# Fitting an antibody to a charged and hydrophobic site on the Veg protein

A surface that mixes charged and oily side chains poses a chemical problem: a binder must cover the oily ones while replacing the water it strips from the charged ones. The site studied here, on the Veg protein of an unclassified Mycoplasma, was such a surface, largely helical, with lysines and glutamates among methionines and isoleucines. The binder was an antibody Fv. All structures and outcomes were computed by a model, not measured.

Target sequence: MNITKIKNMLEENASKNVRFKFNGNRNQTEEFNGKIINTYKYLFVVKPNDTGIKRSFTYTDILIGNLEIHFED

Starting design: VH: QVQLLESGGGLVQPGRSLRLSCAASGFTVSNYSMHWVRQPPGKGLEWVSGSTSNGRRIVYADSVKGRFTISRDSAKNSLHLQMNSLRVEDTALYYCAKATSYYDPRRQIIVWKMIWGQGTMVTVSS VL: AIRMTQSPSSLSASVGDRVTITCRASQSVDSELNWYQQKPGKAPNLLIYAATSLQSGVPSRFSGSGSGTDFTLTISSLQPEDFATYYCQQLESYPWTFGGGTKVEIK

The predicted pose of the binder on its target:
């Protein structure tokens, strides 16, 4: 598995409002709904529904499970 | 519920063109990876073409490159395949497919699932 | 393109038999491989995704195993409705490619 495959998968799903689960903060889990609004070479940008304040994550955050994305069909 | 209905097949002479349509319901075509897969009568399956949801990545099988064009129509919620310079070996049942994917971090793989339409028959014969 | 070699191309079996179908990739596809069942006049139906995961609504007599280059679909006790053609598909990279199919016929 490589970062390019993760980026491609996110682009396959980028139009959806989805649920994010972020486990990167000291023993805390954060969940929010939002959209992926940009995908760059090494990072991507999310706009949370609740705050509207753009956040960036790396594709590595997904690769190692720090950020989970749940796509509804 | 998710449904895909292909149309536009028929009998055409070699060298002619045909345009296939795939009407989607139960989902928005622009949100998903969409594909064409074909099956010659009595033979196996061959992937023909695919397009990412945003349309920025379009890929074709070598056997159809330069002759076939995949496209979407957001207003009609449909997928299309323009087939030019048709050959006898293009004779097949053409399926439209919706592909969904997600990442499994435990296995570190992309999981793909495809949902298929019923197909539309294209016969290329003199 | 990744070549998928499926064997056997056909087999004859009786109800109750254990059936094994193999699929070999020309290079590693990790576990990004699906198995389909197709009956005459119908679209393929997904049986197994990600090499080993059973699709919802598919009977538990179907199972998939393997990773990398060698994959197996097993039907533990063949039923009358299982007489069909089976295909593997790699989805690791474009162009996505299918095995040549295995026709399972009644003995």
């Amino acid at each position: 598995m490589n970062i390019t495959k993760i980026k491609n998968m996110l682009e396959e799903n980028a139009s959806k409002n989805v649920r994010f689960k972020f486990n990167g903060n000291r023993n805390q889990t954060e969940e929010f709904n939002g959209k992926i609004i940009n995908t760059y070479k090494y990072l991507f940008v999310v706009k949370p529904n609740d705050t509207g304040i753009k956040r960036s994550f790396t594709y590595t955050d997904i690769l190692i499970g720090n950020l989970e994305i749940h796509f509804e069909d | 519920q998710v449904q895909l209905l292909e149309s536009g097949g028929g009998l055409v002479q070699p060298g002619r063109s045909l345009r296939l349509s795939c009407a989607a319901s139960g989902f928005t075509v622009s949100n998903y990876s969409m594909h064409w897969v074909r099956q010659p009568p009595g033979k196996g399956l061959e992937w023909v073409s695919g397009s990412t949801s945003n349309g920025r990545r379009i890929v074709y099988a070598d056997s159809v490159k330069g002759r076939f064009t995949i496209s979407r129509d957001s207003a009609k919620n449909s997928l299309h395949l323009q087939m030019n310079s048709l050959r006898v070996e293009d004779t097949a049942l053409y399926y439209c497919a919706k592909a969904t994917s997600y990442y499994d971090p435990r296995r570190q793989i992309i999981v793909w699932k495809m949902i298929w339409g019923q197909g539309t028959m294209v016969t290329v014969s003199s | 393109a990744i070549r998928m070699t499926q064997s056997p191309s056909s087999l004859s079996a009786s109800v109750g038999d254990r059936v094994t179908i193999t699929c070999r990739a020309s290079q590693s596809v990790d576990s990004e491989l699906n198995w389909y069942q197709q009956k005459p006049g119908k679209a393929p139906n997904l049986l197994i995704y990600a090499a080993t995961s059973l699709q919802s609504g598919v009977p538990s007599r179907f199972s998939g195993s393997g990773s990398g280059t060698d994959f197996t679909l097993t039907i533990s006790s063949l039923q009358p409705e299982d007489f069909a053609t089976y295909y593997c598909q790699q989805l690791e990279s474009y162009p996505w490619t299918f095995g040549g199919g295995t026709k399972v016929e009644i003995k």

Numbering runs sequentially along each chain. Antibody residues carry VH or VL, and unprefixed residues belong to the target. Each mutant was built on the best design so far and compared with it, and mutations were kept only where stated.

## Glycine in place of VH Arg57, tyrosine in place of VL Glu32

Predicted affinity fell. VH Arg57, in CDR-H2, had rested on Asn8, and VL Glu32, in CDR-L1, had formed a salt bridge with Lys5. Neither replacement could preserve the old chemistry, but the mutant gave no reliable pose from which to judge which loss mattered.

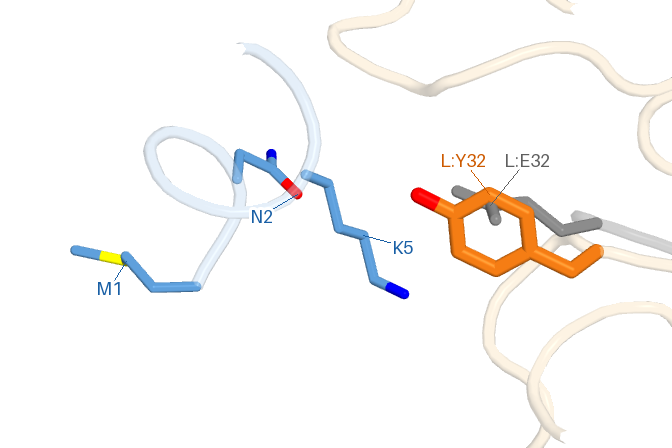
Tyrosine in place of VL Glu32 near Met1, Asn2 and Lys5, with the old side chain gray, the new one orange and target residues blue. The close-ups each come from a single predicted structure, whose polar contacts are dashed; the text goes by what most predictions agree on, which may be fewer bonds.

## Glycine in place of VH Tyr102

Predicted affinity held steady. The tyrosine, in CDR-H3, had lain against Phe71, which glycine scarcely reached, while VH Pro105 gained a contact with Gly65. The aromatic pairing seemed dispensable.

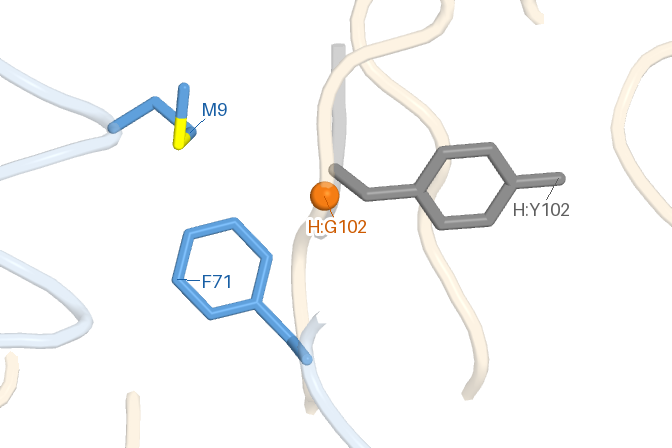
Glycine in place of VH Tyr102, with Met9 and Phe71.

## Histidine in place of VH Asn31

This mutant ranked about the same. Both polar side chains leaned on Ser15 from CDR-H1, so the swap apparently changed little.

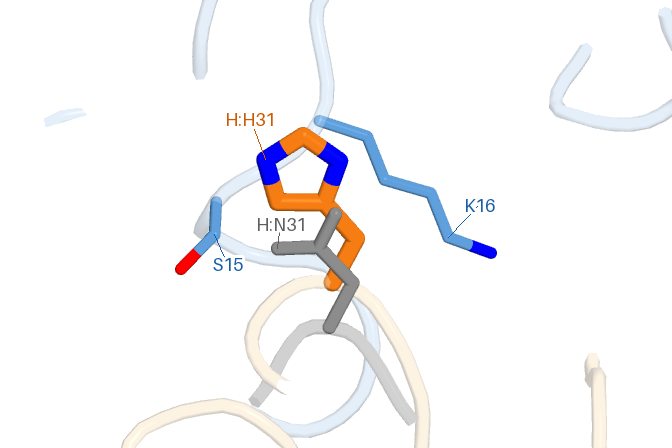
Histidine in place of VH Asn31, with Ser15 and Lys16.

## Serine in place of VH Thr52, glycine in place of VH Tyr102

The pair was predicted to boost binding and became the best design so far. VH Ser52, in CDR-H2, made less contact with Glu12 than threonine had, but the backbone of VH Ser53 gained a hydrogen bond to that glutamate. In CDR-H3, the glycine again eased off Phe71, VH Pro105 met Gly65, and VH Ile110 reached Lys5.

Since glycine alone had been neutral, the serine probably contributed, alone or in combination. Losing a methyl group may have let the loop settle around Glu12.

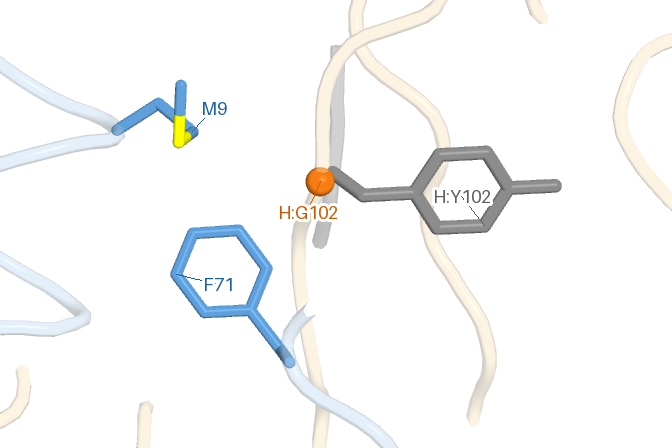
Glycine in place of VH Tyr102, beside Met9 and Phe71.

## Tyrosine in place of VH Pro105, threonine in place of VH Ile109

Predicted affinity rose, and both CDR-H3 mutations were carried forward. Proline had rested on Gly65, whereas tyrosine spread over Ile62 and Glu68 and hydrogen-bonded to the Ile69 backbone. VH Thr109 only brushed Met1, as isoleucine had. Nearby, VH Ser101 traded a hydrogen bond to Asn13 for packing on Glu12.

A broad ring with a polar tip plausibly suited this mixed patch, though the mutations were never separated.

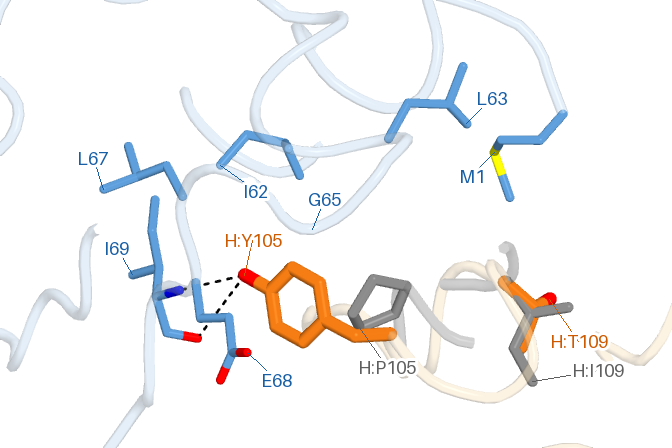
Tyrosine in place of VH Pro105 and threonine in place of VH Ile109, with Met1, Ile62, Gly65, Glu68 and Ile69.

## Leucine in place of VH Tyr32, alanine in place of VH Gly102

This mutant was predicted to bind more weakly. In CDR-H1, leucine largely gave up the tyrosine's packing on Lys16, and VH Asn31 lost a hydrogen bond it had been making to Ser15. Alanine restored contact with Phe71. Removing a flat ring from beside the lysine's long chain seemed the likelier cost.

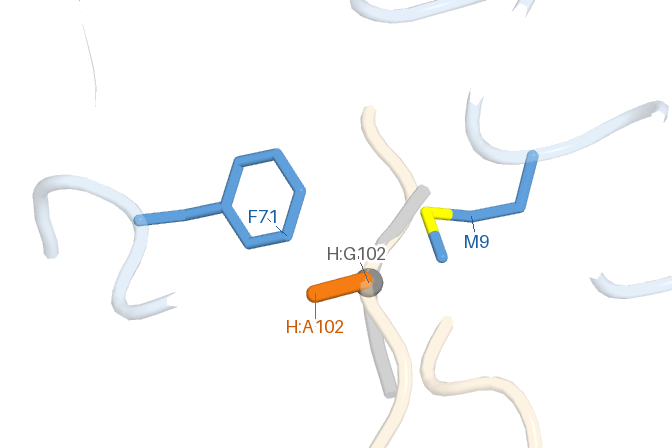
Alanine in place of VH Gly102, with Met9 and Phe71.

## Histidine in place of VH Asn31, aspartate in place of VL Glu32

Predicted affinity fell sharply. Histidine exchanged the Ser15 hydrogen bond for contact with Lys16. Aspartate kept the Lys5 salt bridge and VL Asp30 added another, but CDR-H3 lost packing on Ile6, Glu12 and Ile62 at three positions.

The shorter acid may have shifted the antibody. Histidine had been harmless only in the starting design, however, so either mutation could have been responsible.

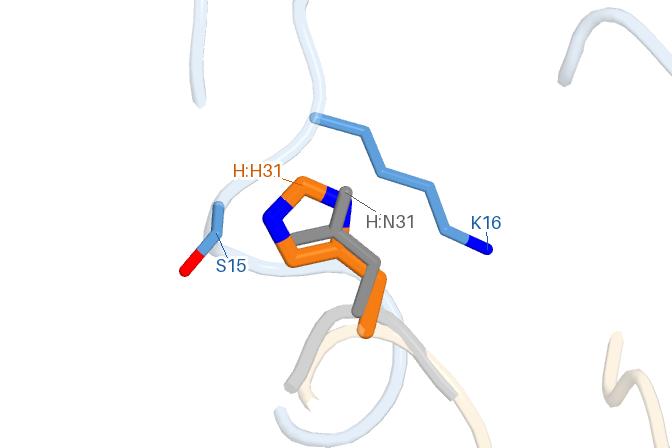
Histidine in place of VH Asn31, beside Ser15 and Lys16.

## Proline in place of VH Tyr32

The mutant ranked far worse. Contact with Lys16 vanished, and VH Ser53 lost a hydrogen bond to Glu12. Proline lacks a backbone NH and restricts loop shape, so it may have distorted CDR-H1 besides removing the aromatic ring.

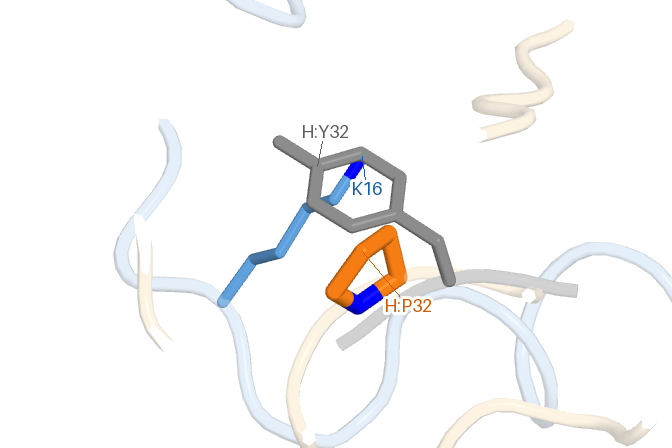
Proline in place of VH Tyr32, with Lys16.

## Lysine in place of VH Ser53

Predicted affinity decreased. Serine had hydrogen-bonded to both the side chain and the backbone of Glu12. Lysine kept the bond made through its own backbone and reached the Ala14 backbone, but formed no salt bridge. A close-fitting hydroxyl apparently served this glutamate better than a long, oppositely charged arm.

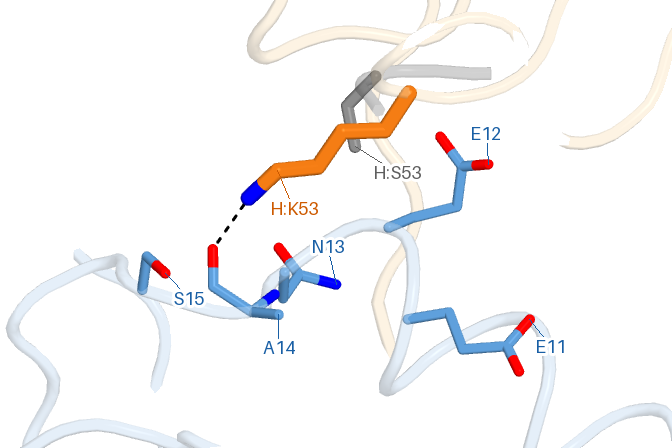
Lysine in place of VH Ser53, with Glu11 through Ser15.

## Asparagine in place of both VH Ser33 and VH Ser53

Predicted binding was essentially unchanged. VH Asn33, in CDR-H1, hydrogen-bonded to Glu12, which serine had only grazed, and VH Asn53 bonded to the backbones of Glu11 and Glu12. VH Arg57 gained a salt bridge to Glu12, while VH Ser101 and VH Trp112 stopped packing there. One polar network seemed to substitute for another.

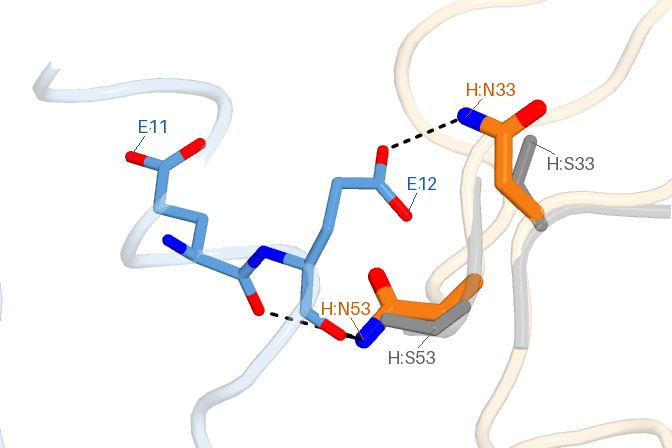
Asparagine in place of VH Ser33 and VH Ser53, with Glu11 and Glu12.

## Arginine in place of VH Ser53, asparagine in place of VH Arg57

Together these were predicted to diminish binding greatly. VH Arg53 bonded to the Glu11 backbone but, like lysine, lost the serine's side-chain bonds to Glu12 and made no salt bridge. VH Asn57 lost a faint contact with Asn8. A bulky cation at VH 53 may again have fitted poorly, although its share was not isolated.

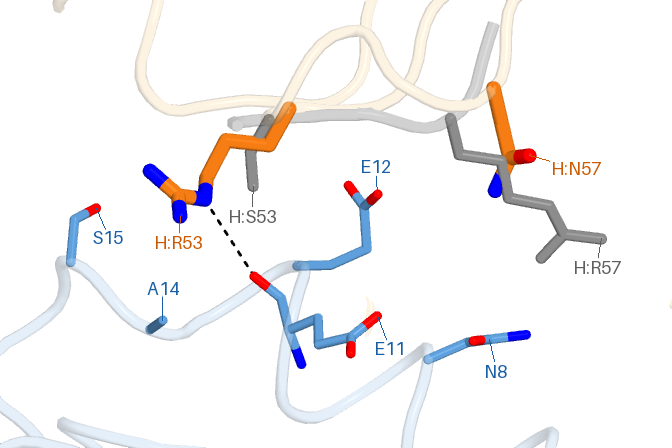
Arginine in place of VH Ser53 and asparagine in place of VH Arg57, with Asn8, Glu11 and Glu12.

## Asparagine in place of VL Asp30

The ranking hardly moved. This CDR-L1 aspartate had only skimmed Met1, and asparagine made no lasting contact, so the charge appeared unimportant.

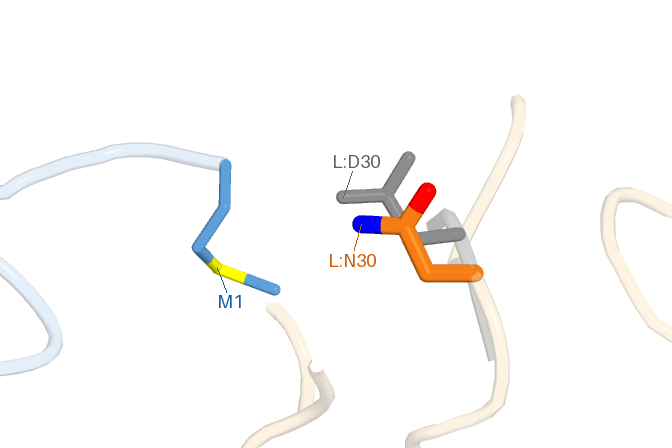
Asparagine in place of VL Asp30, with Met1.

## Aspartate in place of VH Ser53, valine in place of VL Asp30

Predicted affinity decreased steeply. VH Asp53 abandoned Glu12 for Asn13 and Ala14, as repulsion between two carboxylates would suggest. VL Val30 made no steady contact, much like the tolerated asparagine, so suspicion fell on the new acid.

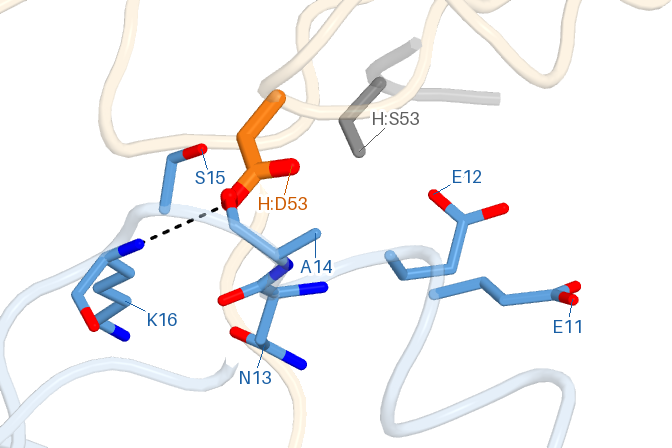
Aspartate in place of VH Ser53, with Glu11 through Lys16.

## Phenylalanine in place of VH Tyr103, leucine in place of VL Glu92

The double mutant ranked worse. Phenylalanine, in CDR-H3, still covered Met1, Ile6 and Ile62, but lost contact with Met9 and had no hydroxyl to bond with the Leu63 backbone. Leucine, in CDR-L3, gave up a salt bridge and a backbone hydrogen bond to Lys5. Either polar loss could have explained the result.

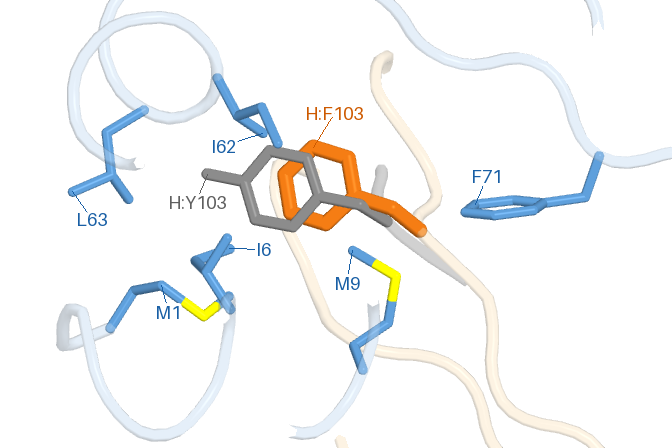
Phenylalanine in place of VH Tyr103, with Met1, Ile6, Met9, Ile62 and Leu63.

## Aspartate in place of VH Ser53

This mutant was predicted to bind much more weakly. No dependable pose emerged to replace the serine's hydrogen bonds with Glu12. The aspartate alone was thus enough for a large loss, consistent with like charges repelling.

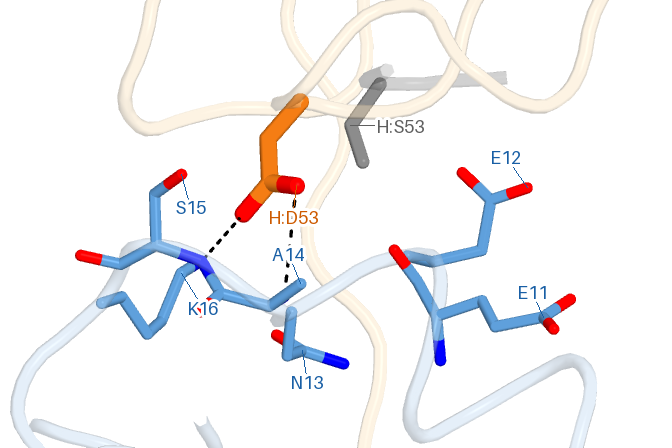
Aspartate in place of VH Ser53, beside Glu11 through Lys16.

## Valine in place of VH Ser101

Predicted affinity increased, making this the best design so far. Valine kept the serine's packing on Glu12 and backbone hydrogen bond to Asn13, and added contact with Met9. Further along CDR-H3, VH Tyr103 regained packing on Leu63, and VH Tyr105 left Ile62 and Ile69 to rest on Gly65 and hydrogen-bond to Glu68. A small branched hydrocarbon probably filled space beside the methionine that serine could not.

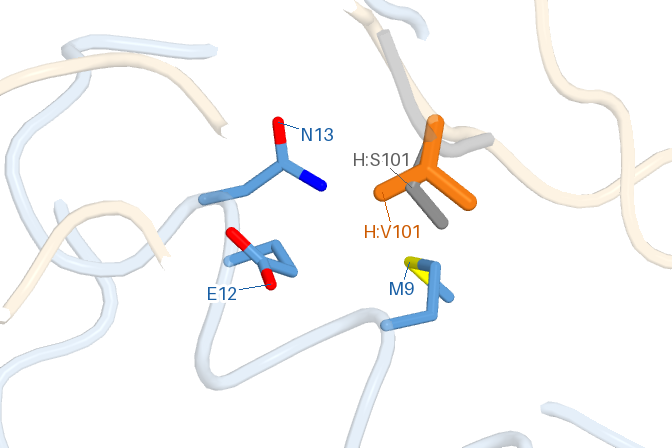
Valine in place of VH Ser101, with Met9, Glu12 and Asn13.

## Tyrosine in place of VH Gly102

Restoring the original residue left predicted affinity about level. The ring packed against Phe71 again, and again that contact seemed to add little.

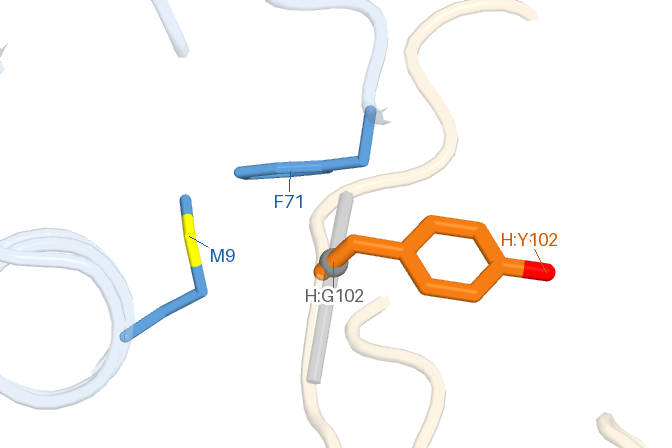
Tyrosine in place of VH Gly102, with Met9 and Phe71.

## Tyrosine in place of VH Val101, asparagine in place of VH Tyr105

The mutant ranked much worse. VH Tyr101 kept valine's contacts and also reached Asn8 and the Lys5 backbone. VH Asn105 still touched Glu68 but lost the hydrogen bond and the Gly65 contact, while VH Tyr103 let go of Leu63. The added ring may have displaced the loop, or the removed ring may have been needed to anchor it.

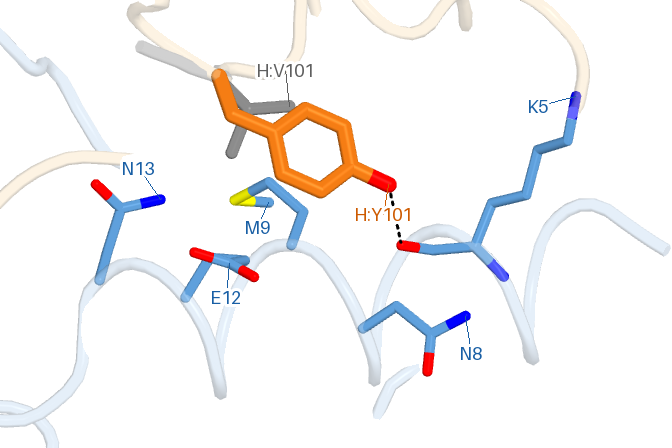
Tyrosine in place of VH Val101, with Lys5, Asn8, Met9, Glu12 and Asn13.

## The final design

The best design overall carried five VH mutations: serine in place of Thr52, valine in place of Ser101, glycine in place of Tyr102, tyrosine in place of Pro105 and threonine in place of Ile109. It was predicted to bind far more tightly than the starting design, with moderate confidence in the modelled interface.

Final design: VH: QVQLLESGGGLVQPGRSLRLSCAASGFTVSNYSMHWVRQPPGKGLEWVSGSSSNGRRIVYADSVKGRFTISRDSAKNSLHLQMNSLRVEDTALYYCAKATVGYDYRRQTIVWKMIWGQGTMVTVSS VL: AIRMTQSPSSLSASVGDRVTITCRASQSVDSELNWYQQKPGKAPNLLIYAATSLQSGVPSRFSGSGSGTDFTLTISSLQPEDFATYYCQQLESYPWTFGGGTKVEIK

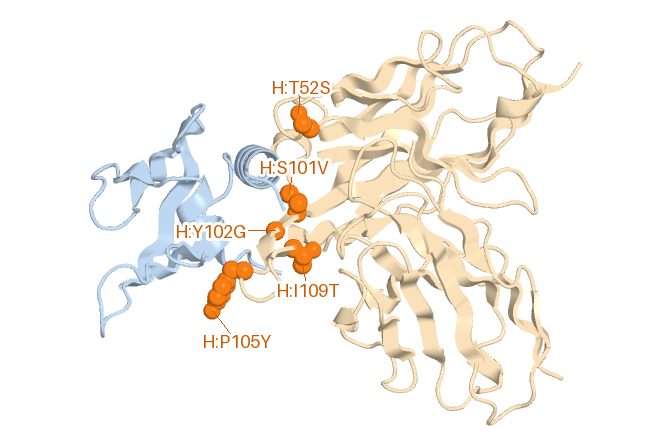
The whole final complex, with the target pale blue, the binder pale orange and side chains that differ from the start as orange spheres.

## What this target wants from a binder

The predictions favored a small, neutral hydrogen-bonding side chain at VH 53 facing Glu12, and a compact hydrophobic one at VH 101 against Met9. The hydrophobic patch of Met1, Ile6, Ile62 and Leu63 was covered by VH Tyr103, helped at Met1 by VH Ile110, while VH Tyr103 and VH Gln108 bonded to the Leu63 backbone.

The better-ranked designs also kept VH Tyr32 against Lys16, VH Tyr105 against Gly65 and Glu68, and VL Glu32 and VL Glu92 paired with Lys5, although most of that evidence came from paired mutations. VH 102 accepted glycine or tyrosine, and VL 30 did not need its charge.

The predictions argued against charge at VH 53, especially an acid, and against proline at VH 32. They also warned against trading polar anchors for extra contacts, since touching more of the target did not reliably improve the ranking.